Tuning a minibinder against NusB

The starting design is a helical minibinder of 94 residues that lays its first two helices against NusB, a transcription antitermination protein from Alphaproteobacteria. All structures and binding effects here are model predictions, not experimental findings.

Target sequence: MLKAKKTKRPSSDNRSAARLLAVQALYQISLTQKKYEYVLKEFVAFRIEKRKVDVKLFKMILVGVSKDGKNIDKKISALIKDDWNMGRIEPVVLSILRSGIFELGEQKDSLKKVIINEYINIAHSFFNGKEPAFINAILDKVTKEKKA

Starting design: DDELEEIIEKVKKVIENYGDLFKLLLREAKRSKKLDLDDLKKTASSFRKSINRYLAAAKEYGTPSGKKAAREIISLAEDFFDNDLAELIEEFLQ

Here is the predicted structure of the unmutated complex.
Amino acid sequence: MLKAKKTKRPSSDNRSAARLLAVQALYQISLTQKKYEYVLKEFVAFRIEKRKVDVKLFKMILVGVSKDGKNIDKKISALIKDDWNMGRIEPVVLSILRSGIFELGEQKDSLKKVIINEYINIAHSFFNGKEPAFINAILDKVTKEKKA
Amino acid sequence: DDELEEIIEKVKKVIENYGDLFKLLLREAKRSKKLDLDDLKKTASSFRKSINRYLAAAKEYGTPSGKKAAREIISLAEDFFDNDLAELIEEFLQ
Repeated sequence: MLKAKKTKRPSSDNRSAARLLAVQALYQISLTQKKYEYVLKEFVAFRIEKRKVDVKLFKMILVGVSKDGKNIDKKISALIKDDWNMGRIEPVVLSILRSGIFELGEQKDSLKKVIINEYINIAHSFFNGKEPAFINAILDKVTKEKKA
Repeated sequence: DDELEEIIEKVKKVIENYGDLFKLLLREAKRSKKLDLDDLKKTASSFRKSINRYLAAAKEYGTPSGKKAAREIISLAEDFFDNDLAELIEEFLQ
């Protein structure tokens, strides 16, 4: 007798969708300067209700980045070694970095390679240049600094 | 070929994800009547750059299949600009 398999792989896809939505929500915040609580309500009302999304993961990333943003941005600046170039980072790239750095800090070490790959996949869905490799380098450095 | 089909699938994904970004901004702009137009132009520029690189990749094949893929990429990009999203961007850029 075969096991029912209908929900296990959708939960992985649900987490991938949550990460993409969090990147998009953070992008909107950066361009509109709206409070994250307002953007969160909009996404729940209009982006999530018709999709299979891990809403808990989406909320965790959006709220966490919004509350810890200064520390996350300090990490980004330190890793690019060029503080004045934070403003030159492409806005979608910056949103991916913020989401990725936050989630890497929240998740078990065994999941970090999977998480990096998820954000690289998101980068590939926006860019076909050097941006994915740049993001990969930054996120990989974040995992190595925490081990020290 | 399978590589050309993968390029087309990636182009469709890029269009979908940038479309989602622009729809989010339009909804917010209608509510607040404020939007950072310079950053919106940067996003549109990044979109065009990504599409142009896939177009170049398809053209490098130099085959009838590569030319067909290049025409499909152009058509997908034109639909993006000729449909709701391009019209909405133009409304906010005027």

Binder helix 1 runs from target S125 and F126, past Q24 and Y27, to a charged patch containing K34, E42 and R47. Helix 2 lies alongside, touching target L31, Y27, E90 and the loop around N128. Each round mutates the best design so far, called the baseline.

Round 1 combines R27E in helix 1 with Y54Q in helix 2. This binder should bind NusB less avidly than the baseline. Binder E27 turns a repulsion with target R47 into a salt bridge, and binder Q54 adds a hydrogen bond to target N128, which the tyrosine only rested against. Binder R31 loses its hydrogen bond to target Y38, but the contacts do not clearly explain the decline. Both mutations are dropped.

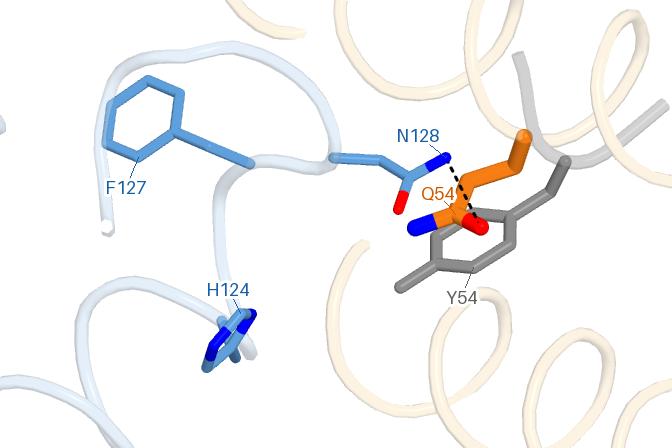
Y54Q beside target H124, F127 and N128, with the old side chain gray, the new one orange and target residues blue. Only one of the repeated predictions is pictured each time, with dashes for its possible hydrogen bonds; the text goes by what most predictions agree on, which may be fewer bonds.

Round 2 makes Y18L and E28L in helix 1. Per the model, the pair probably impairs recognition severely, and it is discarded. Binder Y18 had hydrogen-bonded to the backbone of target F126, and binder E28 had made polar contacts with target Q28 and K34. Leucine can form none of those bonds, which may be why no reliable binding arrangement emerges.

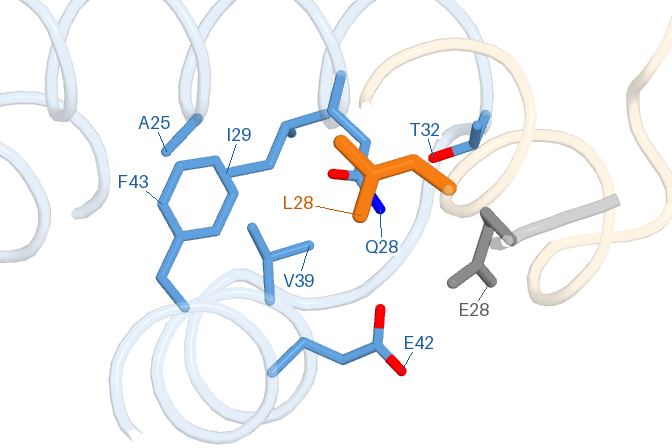
E28L laid onto the earlier design's pose, near target Q28, T32 and E42.

Round 3 puts T43F into helix 2, and predicted affinity falls sharply. The threonine had hydrogen-bonded to target Y27 and nestled against it. The mutant cannot be placed with confidence, but a lost hydroxyl and added bulk are plausible causes. Binder T43 stays.

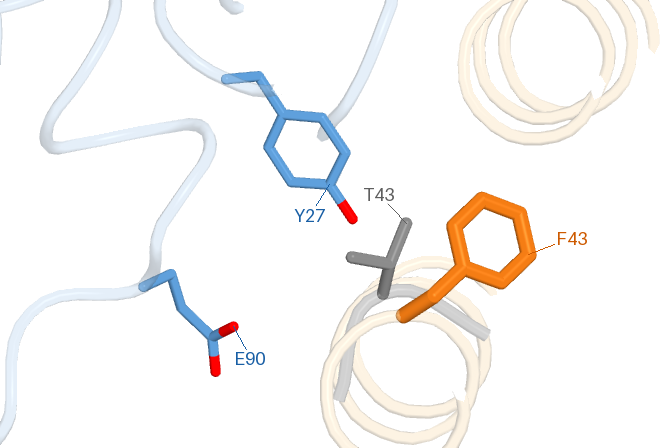
T43F with target Y27 and E90.

Round 4 tries E28V alone. The binder should bind far less avidly than the baseline, so valine is rejected. Its position on NusB is uncertain, but a short, branched side chain presumably cannot replace glutamate's reach toward target Q28, T32 and K34.

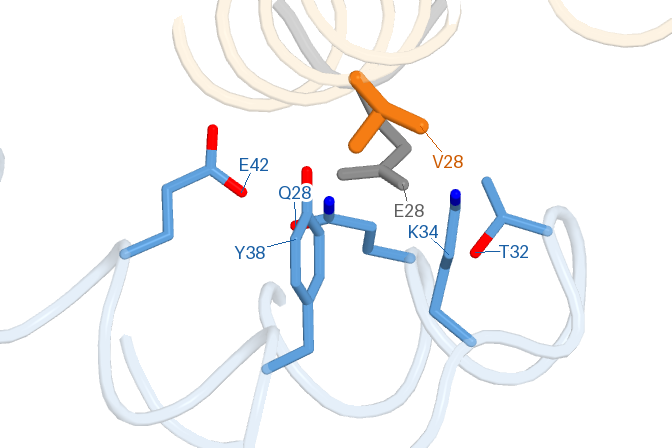
E28V among target Q28, T32, K34 and E42.

Round 5 pairs L21R with L25Y in helix 1. The model suggests greatly impaired recognition, with no dependable pose. Binder L21 had rested on target Q24, Y27 and F126, and binder L25 on target Y27 and L31. Larger, more polar residues probably suit this mostly hydrophobic surface poorly, though neither mutation can be blamed alone. Both leucines remain.

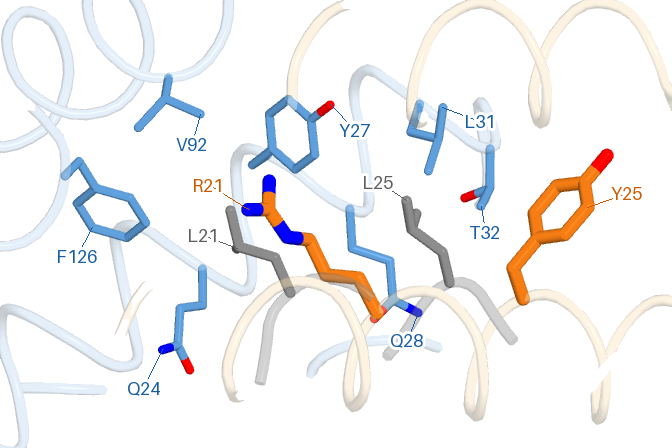
L21R and L25Y near target Q24, Y27, L31 and F126.

Round 6 introduces L24N and E28Q into helix 1, and predicted affinity rises. Binder N24 gives up the leucine's contact with target Q24, still touches target F43 and now hydrogen-bonds to target R47. Binder Q28 loses the salt bridge to target K34 but escapes repulsion from target E42, and hydrogen-bonds to target T32 as well as target Q28. Nearby, binder D20 engages target Q24 and R47, while binder Y18 loses its hydrogen bond. A better polar fit may explain the gain, which belongs to the pair. Both enter the baseline.

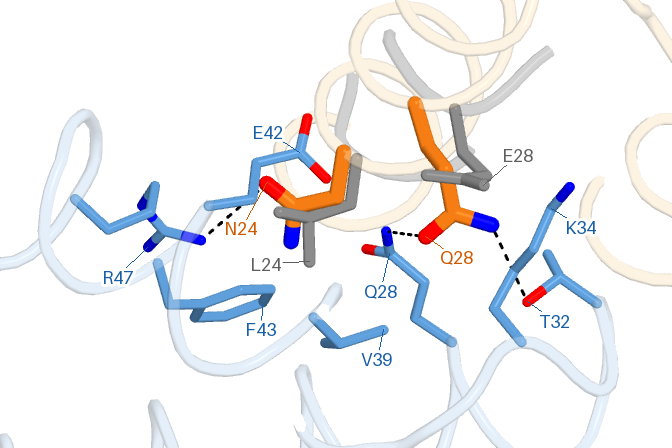
L24N and E28Q with target Q28, T32, E42, F43 and R47.

Round 7 tests Y18W with Q28D. This binder should bind about as avidly as the baseline. Where binder Y18 touched only target F126, tryptophan also reaches target V92 and F127 and hydrogen-bonds to the F126 backbone. Aspartate trades glutamine's hydrogen bonds for a salt bridge to target K34, and brings negative charge back near target E42. Gains and losses may cancel, and neither mutation is kept.

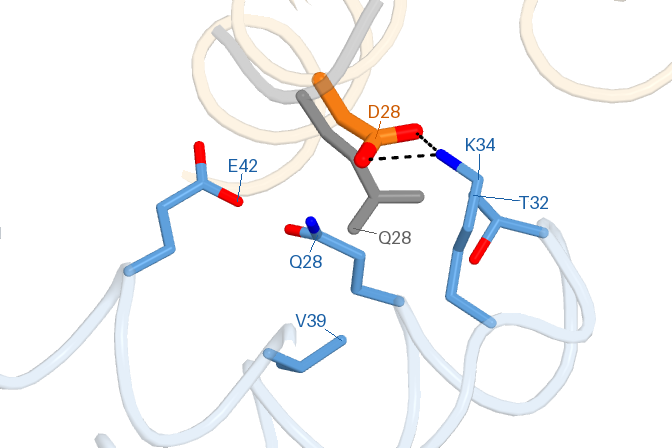
Q28D near target Q28, T32, K34 and E42.

Round 8 makes S50L in helix 2. Per the model, it probably weakens recognition greatly. The serine's hydrogen bond to the backbone of target F126 gives way to nonpolar contact with target F127, and binder R53 loses touch with target N128 and G129. This site appears to need a small hydrogen-bonding residue, and leucine is set aside.

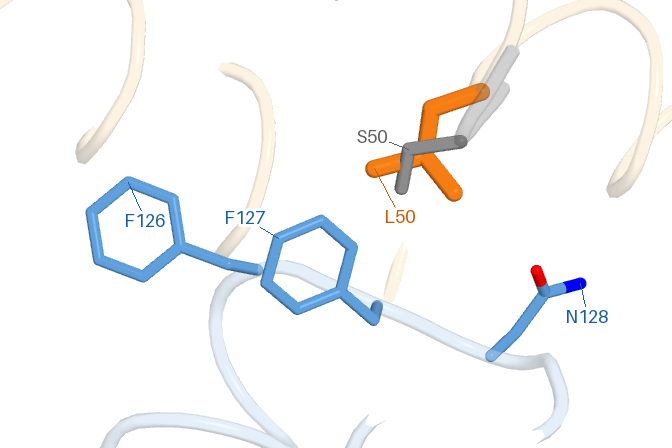
S50L beside target F126, F127 and N128.

Round 9 places V14I and N17L in helix 1. Computed affinity drops steeply, and no convincing complex forms. Binder V14 and N17 had both touched target F126, with N17 also hydrogen-bonding to target S125. Losing that polar anchor could matter, as could crowding from isoleucine. The baseline is unchanged.

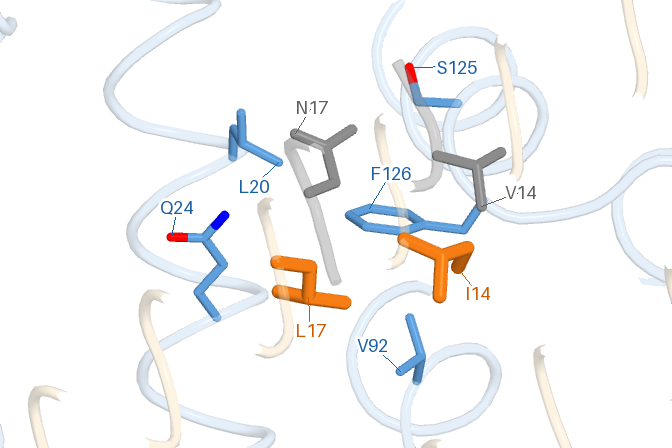
V14I and N17L near target L20, S125 and F126.

Round 10 tries S50T. The binder should bind more avidly than the baseline. Threonine preserves the serine's hydrogen bond to the target F126 backbone and adds packing against target F126 and F127. Set beside S50L, this suggests that a little extra carbon helps provided the hydroxyl survives. S50T is carried forward.

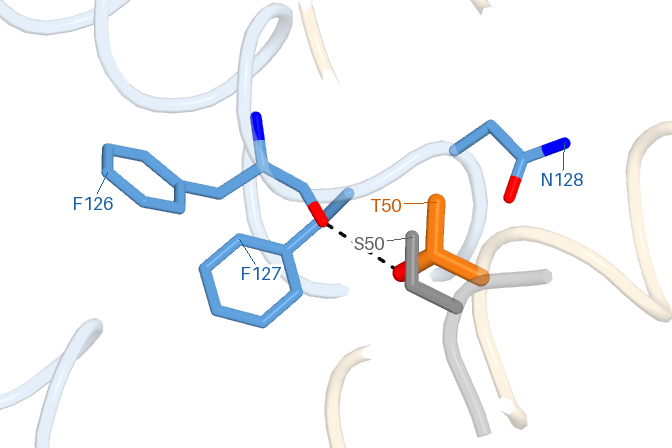
S50T beside target F126, F127 and N128.

Round 11 combines L25W and T43M. In the model, recognition probably suffers badly. Binder W25 touches target L31 just as leucine did, while binder M43 meets target Y27 without threonine's hydrogen bond. Binder Q28 also loses its hydrogen bonds to target Q28 and T32, hinting that the added bulk disturbs the neighboring fit. Neither is retained.

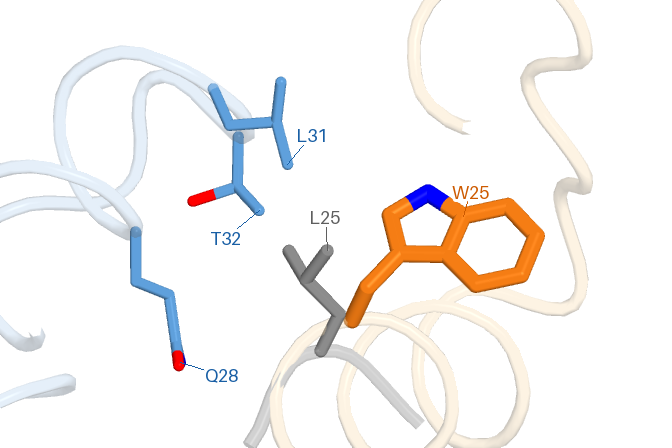
L25W with target Q28, L31 and T32.

Round 12 introduces Y18I and T43L, and predicted affinity falls a long way, leaving no trustworthy pose. In the current baseline, binder Y18 again hydrogen-bonds to the target F126 backbone, and binder T43 to target Y27. Removing both hydroxyls is a likely cause, and the pair is discarded.

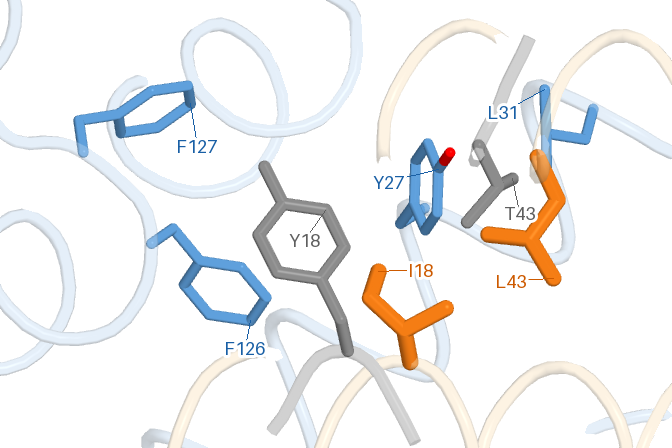
Y18I and T43L near target Y27, L31, F126 and F127.

Round 13 tests V14I alone. This binder should bind less avidly than the baseline. Valine only grazes target S125 and F126, whereas isoleucine sits firmly against them. More contact is not always useful, and here the extra carbon may crowd the surface. Valine stays.

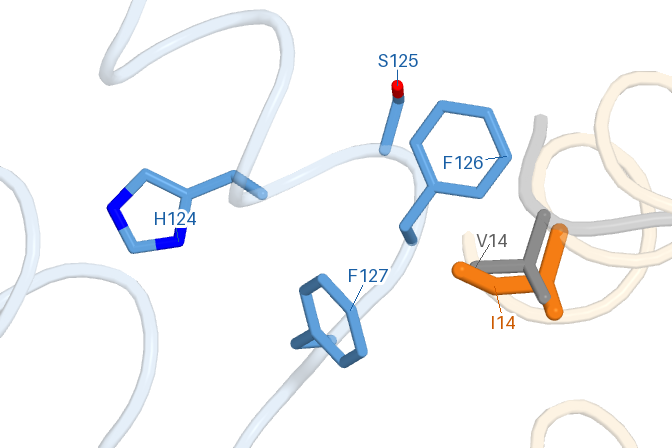
V14I beside target S125 and F126.

Round 14 makes Q28M. Per the model, it probably leaves recognition intact. Methionine lacks glutamine's hydrogen bonds but lies against target Q28, K34, V39 and E42, so packing by a long, flexible chain may compensate. With no clear gain, the baseline keeps glutamine.

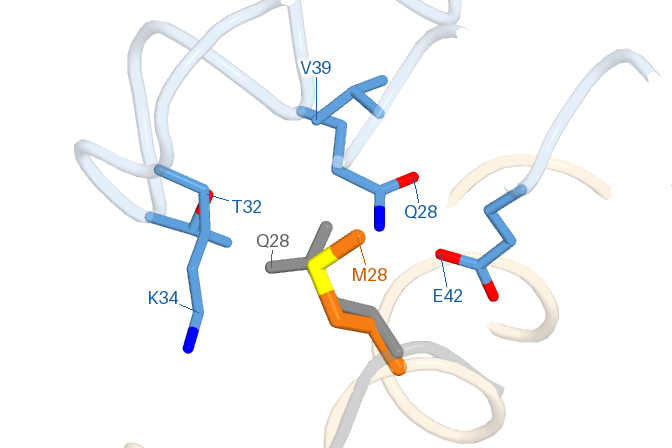
Q28M among target Q28, K34, V39 and E42.

Round 15 puts K23Y into helix 1 and D39N into helix 2, and predicted affinity rises. Binder K23 had no consistent partner, whereas tyrosine lies against target K3 and R47. Binder N39 keeps the aspartate's contact with target L31 and adds a hydrogen bond to its backbone. Replacing a positive charge near basic residues and supplying an amide donor could each help, but their effects are not separated. Both are kept.

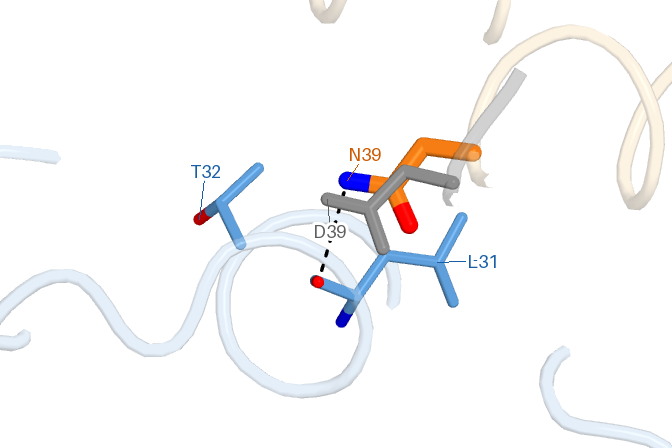
D39N with target L31 and T32.

The best design overall carries K23Y, L24N, E28Q, D39N and S50T. It is predicted to bind far better than the start, with a confidently modelled interface in which F80 and D84 of binder helix 3 also touch the target's N-terminus.

Final design: DDELEEIIEKVKKVIENYGDLFYNLLRQAKRSKKLDLDNLKKTASSFRKTINRYLAAAKEYGTPSGKKAAREIISLAEDFFDNDLAELIEEFLQ

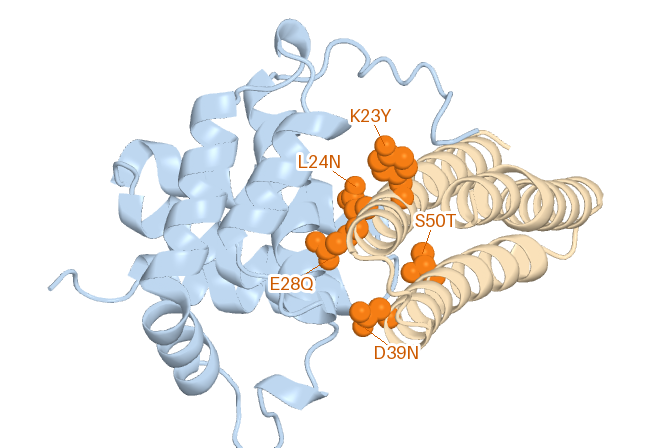
The final complex, with the target pale blue, the binder pale orange and side chains that differ from the start as orange spheres.

The predictions favor a binder with leucines at 21 and 25, covering target Y27, L31 and F126, surrounded by hydrogen bonds. These run from binder N17 to target S125, from binder Y18 and T50 to the target F126 backbone, and from binder T43 to target Y27. Single mutations support small hydroxyl-bearing residues at binder positions 43 and 50, while the evidence for 17, 18, 21 and 25 comes from pairs.

They also favor a long, uncharged side chain such as glutamine or methionine at binder position 28, the combination of binder D20, Y23 and N24 around target R47, and an amide at binder position 39 facing the target L31 backbone. On the binder, they argue against isoleucine at 14, valine at 28, large hydrophobic residues at 43 or 50, and paired changes that enlarge the central leucines or make 17 or 18 aliphatic.